# Binding an LpdD-like bacterial protein with a minibinder

Target, a bacterial LpdD-like chaperone-like domain-containing protein: MTDYHYEKQVLGHRIAVNLHQIGEDWLAEISGGCRPHIGSVSVGTFVNGQVSLKKILLPEHRDDVIGDLFAAELSKSLQTTVTVVCGIHYELPGPEGIQQIIVCAKSLLQEISSEFSK

Starting binder, 69 residues: NKFEEFERKYGHSFGGFPRDMLKEALEIGDKKTIKYALYTVKILYPDYSEKNKEQIKDLIKEAEEILKQ

The target site combines nonpolar helix residues (Val65, Ile66, Leu69, Pro95, Ile98, Ile101, Ile102), strand residues Leu57, Ile88 and His89, and a loop from Tyr90 to Gly94. Its charged residues include Arg62, Glu96 and Lys106.

All structures and mutation effects here are computed, not measured. Each step mutates the baseline, the best design so far, and is compared with it.

1. Problem: Binder Tyr10, in helix 1, grazes target Arg62. Is Y10R predicted to make the binder stickier? Solution: No, about equally sticky, so the baseline stays. Arg10 finds no steady partner, and contacts gained and lost elsewhere bring no net benefit.

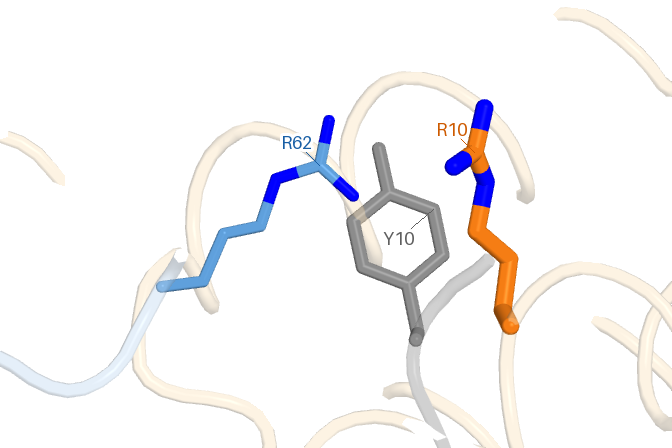
Y10R near target Arg62, with the old side chain gray, the new one orange and target residues blue. These views use one predicted model apiece and draw its polar contacts as dashes; the text goes by what most predictions agree on, which may be fewer bonds.

2. Problem: Binder Asp47, in helix 3, forms a salt bridge with target Lys106. Would D47Y make predicted binding worse or better? Solution: Better, and D47Y joins the baseline. Tyr47 hydrogen-bonds to target Lys106 and packs against it, Val65, Leu69 and Ile102. The ring probably helps by covering nonpolar surface while the residue retains a polar link.

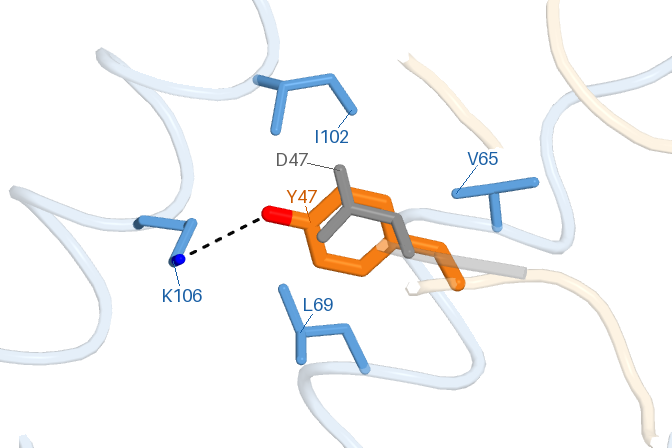
D47Y with target Val65, Leu69, Ile102 and Lys106.

3. Problem: Binder loop residue Phe14 nestles among target Ile66, Ile88, Ile98 and Ile101. F14L: keep or toss? Solution: Either; predicted binding is about the same, and Phe14 stays. Leucine reaches all of these but Ile66, apparently supplying enough nonpolar bulk for the pocket.

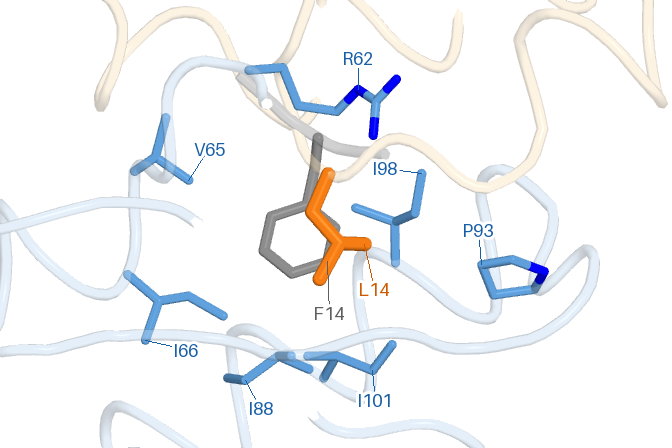
F14L among target Ile66, Ile88, Ile98 and Ile101.

4. Problem: Binder Phe14 occupies that isoleucine pocket, while Tyr47 meets target Val65, Leu69, Ile102 and Lys106. Are F14V and Y47M together expected to make the binder stickier? Solution: No, less sticky. Val14 trades target Ile88 for Ile102, and Met47 keeps the nonpolar partners but loses Lys106. Either mutation, or both, could be responsible.

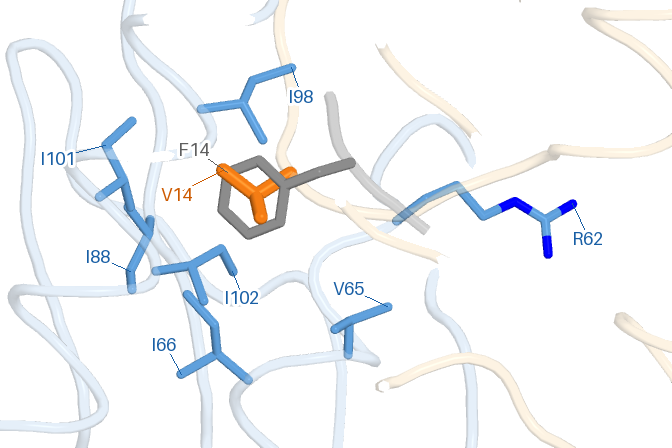
F14V with target Ile66, Ile88, Ile98, Ile101 and Ile102.

5. Problem: In the binder's loop, Phe14 sits in the pocket and Phe17 rests against target Arg62. Would F14L with F17D make modelled binding worse or better? Solution: Neither, so the baseline stands. Leu14 contacts target Ile66 and Ile101, Asp17 only brushes Arg62, and binder Ser13 gains a hydrogen bond to the target's Ile88 backbone. The ring at position 17 seems dispensable in this combination.

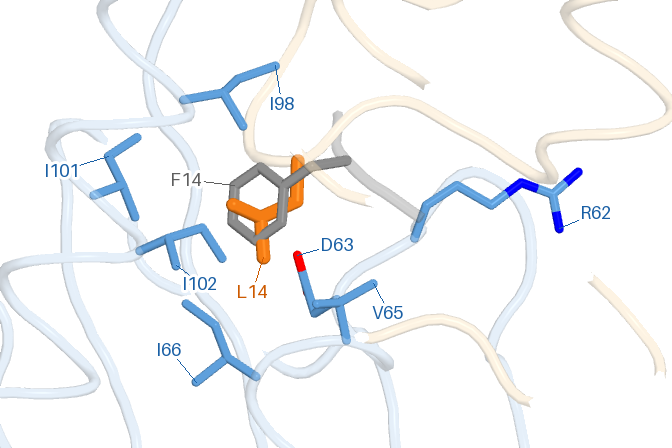
F14L with target Arg62, Ile66, Ile98 and Ile101.

6. Problem: Binder Tyr10 makes only glancing contact with target Arg62. Y10W: keep or toss? Solution: Toss; predicted binding worsens. Trp10 has no steady target contact, but neither does the tolerated arginine, so the contacts leave this loss unexplained.

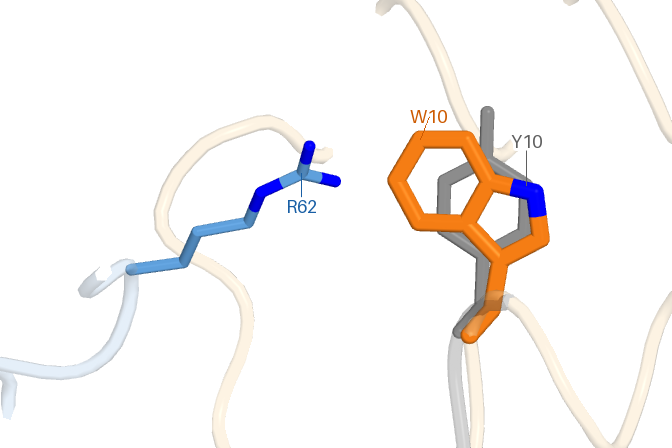
Y10W near target Arg62.

7. Problem: Binder Phe14 lies against target Ile66, Ile88, Ile98 and Ile101. Is F14Y predicted to make the binder stickier? Solution: No, less sticky. Tyr14 gains target Val65 and loses Ile101. Since phenylalanine and leucine both serve here, the likely cost is burying a polar hydroxyl in an oily pocket.

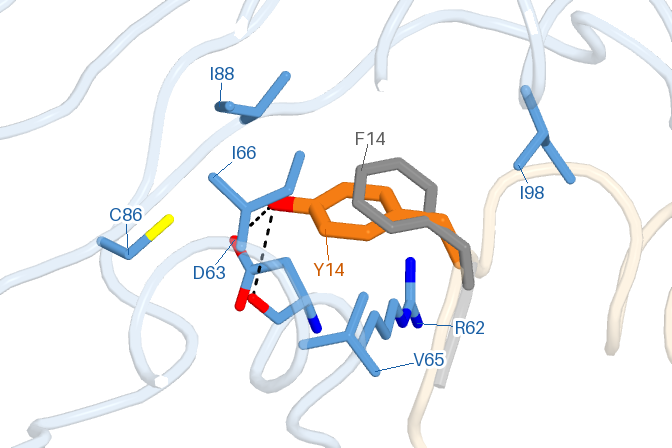
F14Y with target Val65, Ile66, Ile88 and Ile98.

8. Problem: Binder Gly11, in helix 1, skims target Leu92, Pro93 and Gly94. Would G11L make computed binding worse or better? Solution: Worse. Leu11 makes only faint contact with target Leu92 and Pro93. Glycine's small size or backbone freedom may suit this spot, where the helix gives way to a loop.

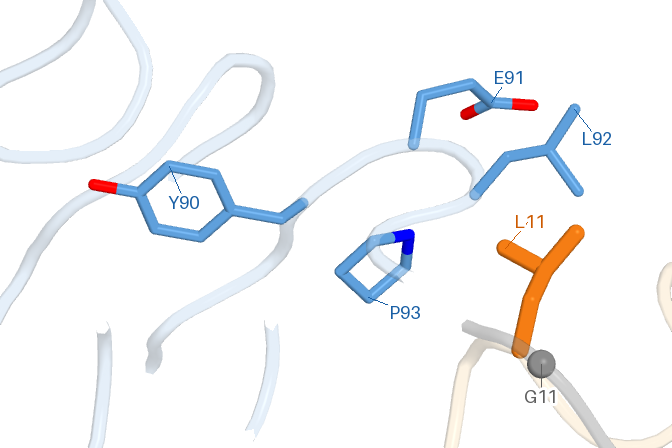
G11L beside target Tyr90, Glu91, Leu92 and Pro93.

9. Problem: Binder Glu7, in helix 1, just reaches target Leu92. E7F: keep or toss? Solution: Toss; predicted binding worsens sharply. Phe7 now packs against target Leu92, and binder Tyr48 picks up target Val65. These gains do not explain the drop, and they show that more contact need not mean a better design.

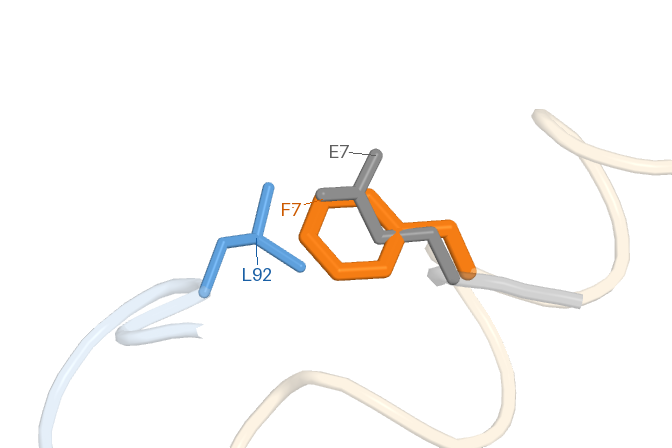
E7F beside target Leu92.

10. Problem: Binder loop residue His12 leans on target His89. Is H12G expected to make the binder stickier? Solution: No, less sticky. Gly12 merely grazes target Tyr90 and Pro93. Removing the ring probably sacrifices useful packing and may loosen the loop.

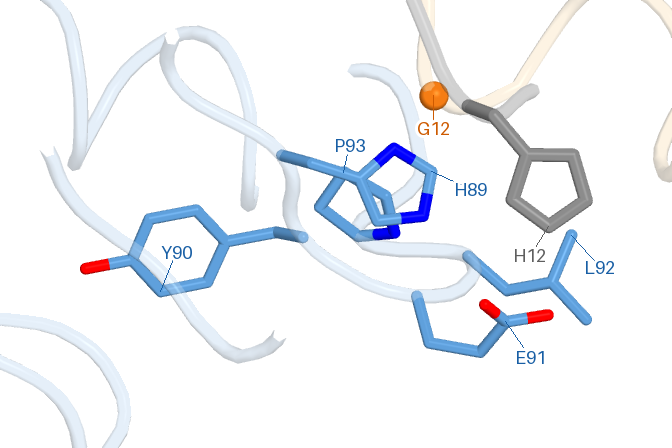
H12G with target His89 through Pro93.

11. Problem: Binder Tyr39, in helix 3, covers target Pro95 and Glu96. Would Y39I make predicted binding worse or better? Solution: Neither, and the baseline is unchanged. Ile39 retains only target Pro95, suggesting that the contact with Glu96 adds little.

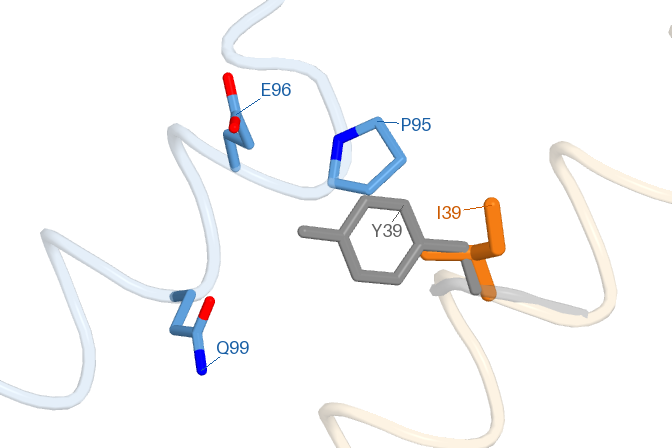
Y39I with target Pro95, Glu96 and Gln99.

12. Problem: Binder Asn52, in helix 4, has no lasting contact with the target. N52E: keep or toss? Solution: Keep; predicted binding improves, and N52E enters the baseline. Glu52 forms a salt bridge with target Arg62, and this charge pairing likely drives the gain. Elsewhere, binder Ser13 hydrogen-bonds to the target's Ile88 backbone, binder Leu44 reaches target Val65, and binder Phe14 trades target Ile98 for Arg62.

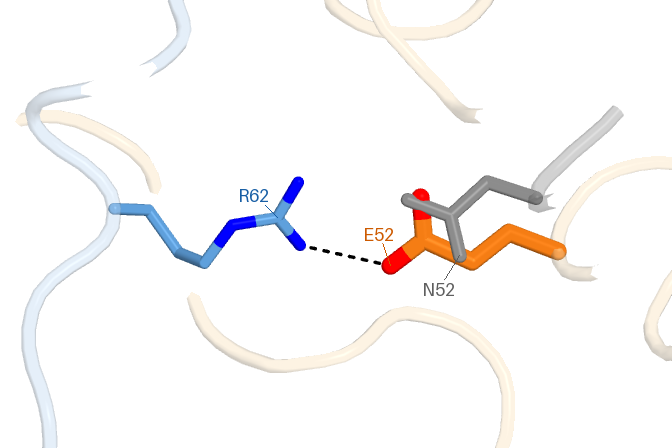
N52E with target Arg62.

13. Problem: Binder Arg8, in helix 1, brushes target Leu92, while binder Tyr39 lies on target Pro95 and Glu96. Are R8Y and Y39A together predicted to make the binder stickier? Solution: Yes, stickier, and both join the baseline. Tyr8 still only brushes Leu92, and Ala39 keeps Pro95 alone. The contacts offer no clear reason, and neither mutation can be credited separately.

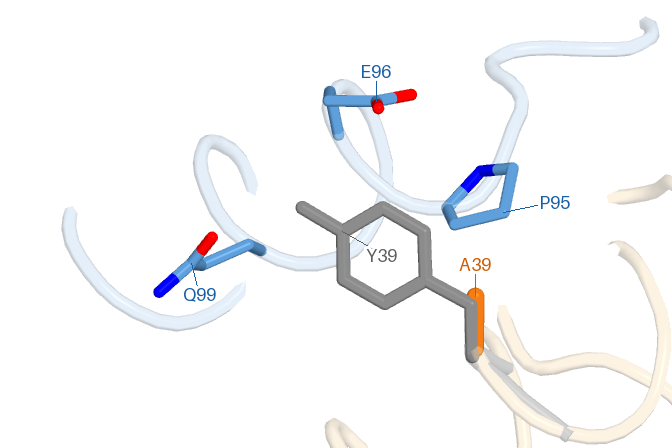
Y39A with target Pro95, Glu96 and Gln99.

14. Problem: Binder Glu7 grazes target Leu92, and binder Phe17 rests on target Leu57 and Arg62. Would E7F with F17L make modelled binding worse or better? Solution: Far worse. Phe7 presses on Leu92, Leu17 loses Leu57 and hardly reaches Arg62, and binder Tyr36 gains target Gly94. E7F alone is very costly in step 9, so it may account for this result without any harm from F17L.

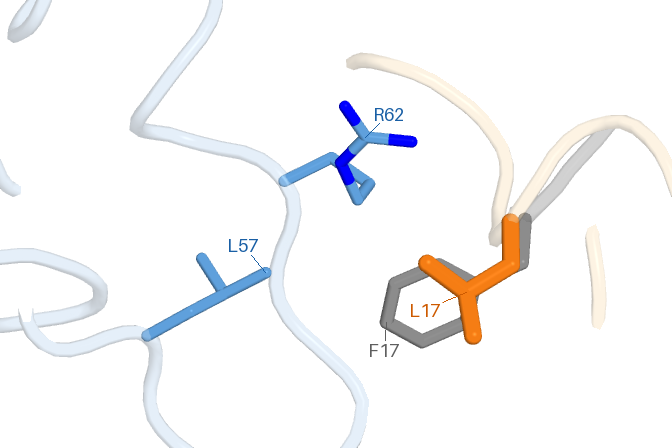
F17L with target Leu57 and Arg62.

15. Problem: Binder Pro18, in helix 2, lightly touches target Arg62. P18Q: keep or toss? Solution: Toss; predicted binding falls steeply. Gln18 touches Arg62 just as lightly, but binder Phe17 loses target Leu57 and binder Phe14 exchanges target Asp63 for Ile102. Proline's rigid ring may help position the preceding loop.

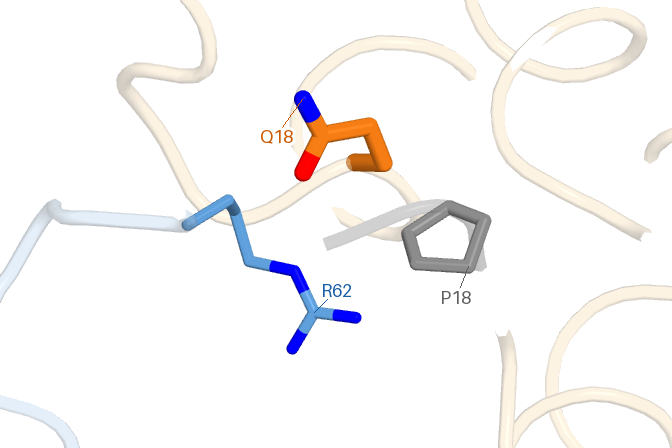
P18Q near target Arg62.

16. Problem: Binder Ile43, in helix 3, sits against target Pro95 and Gln99. Is I43R expected to make the binder stickier? Solution: No, less sticky. Arg43 keeps both partners, adding a hydrogen bond to the target's Pro95 backbone and a salt bridge with Glu96. Those bonds may not repay the cost of confining a long, charged side chain and stripping away its water.

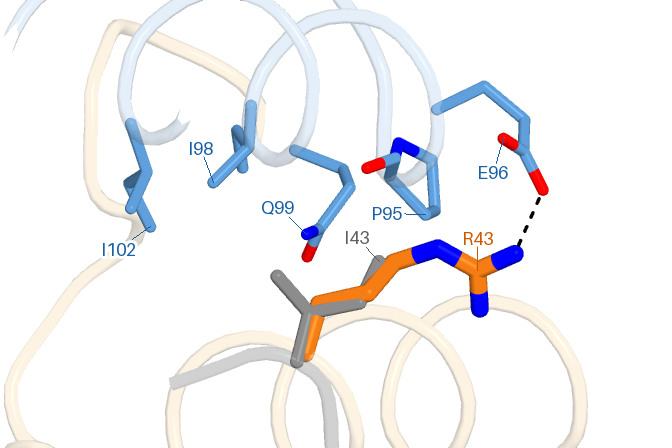
I43R with target Pro95, Glu96 and Gln99.

17. Problem: The baseline's Ile43 still contacts target Pro95 and Gln99. Would I43W make predicted binding worse or better? Solution: Far worse. Trp43 keeps both contacts, while binder Leu44 gains target Ile102 and binder Tyr47 gains target Leu69. With arginine also unfavorable, this position probably prefers a compact side chain.

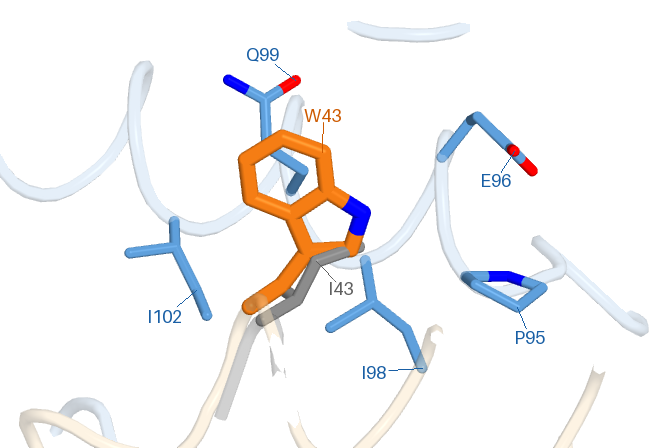
I43W with target Pro95, Gln99 and Ile102.

The best design overall is the baseline from step 13, carrying R8Y, Y39A, D47Y and N52E. It is predicted to bind far better than the start, and its interface is modelled with confidence.

Final binder: NKFEEFEYKYGHSFGGFPRDMLKEALEIGDKKTIKYALATVKILYPYYSEKEKEQIKDLIKEAEEILKQ

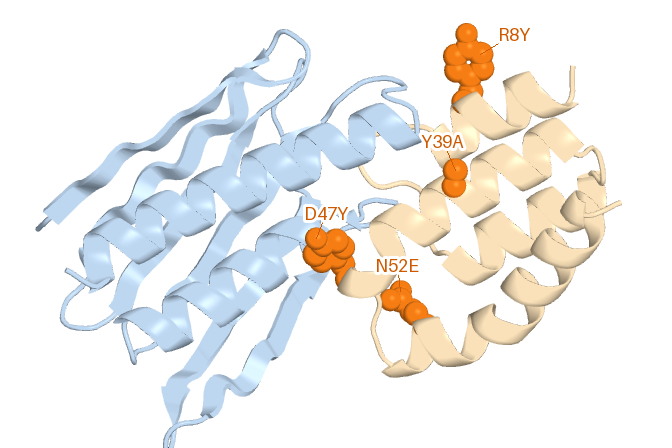
The final complex, with the target pale blue, the binder pale orange and side chains that differ from the start as orange spheres.

For this target, the predictions favor a nonpolar core with polar links around it. In the binder's loop, position 14 needs a sizable hydrophobe, phenylalanine or leucine, against target Ile66, Ile88 and Ile101. Binder His12 packs against target His89 and Leu92, and binder Ser13 hydrogen-bonds to the neighboring target backbone. Binder Phe17 covers target Leu57 and Arg62 but appears less essential.

On the binder's helix 3, the predictions favor compact Ile43 against target Pro95 and Gln99, and Tyr47 spanning target Val65, Ile102 and Lys106. Binder position 39 needs no ring, and alanine there does well alongside Tyr8. On helix 4, Glu52 supplies a negative charge for target Arg62.

The predictions disfavor phenylalanine at binder position 7, tryptophan at 10, tyrosine at 14, and arginine or tryptophan at 43. They also favor keeping binder Gly11 and Pro18, which hardly contact the target but may shape the loop that does.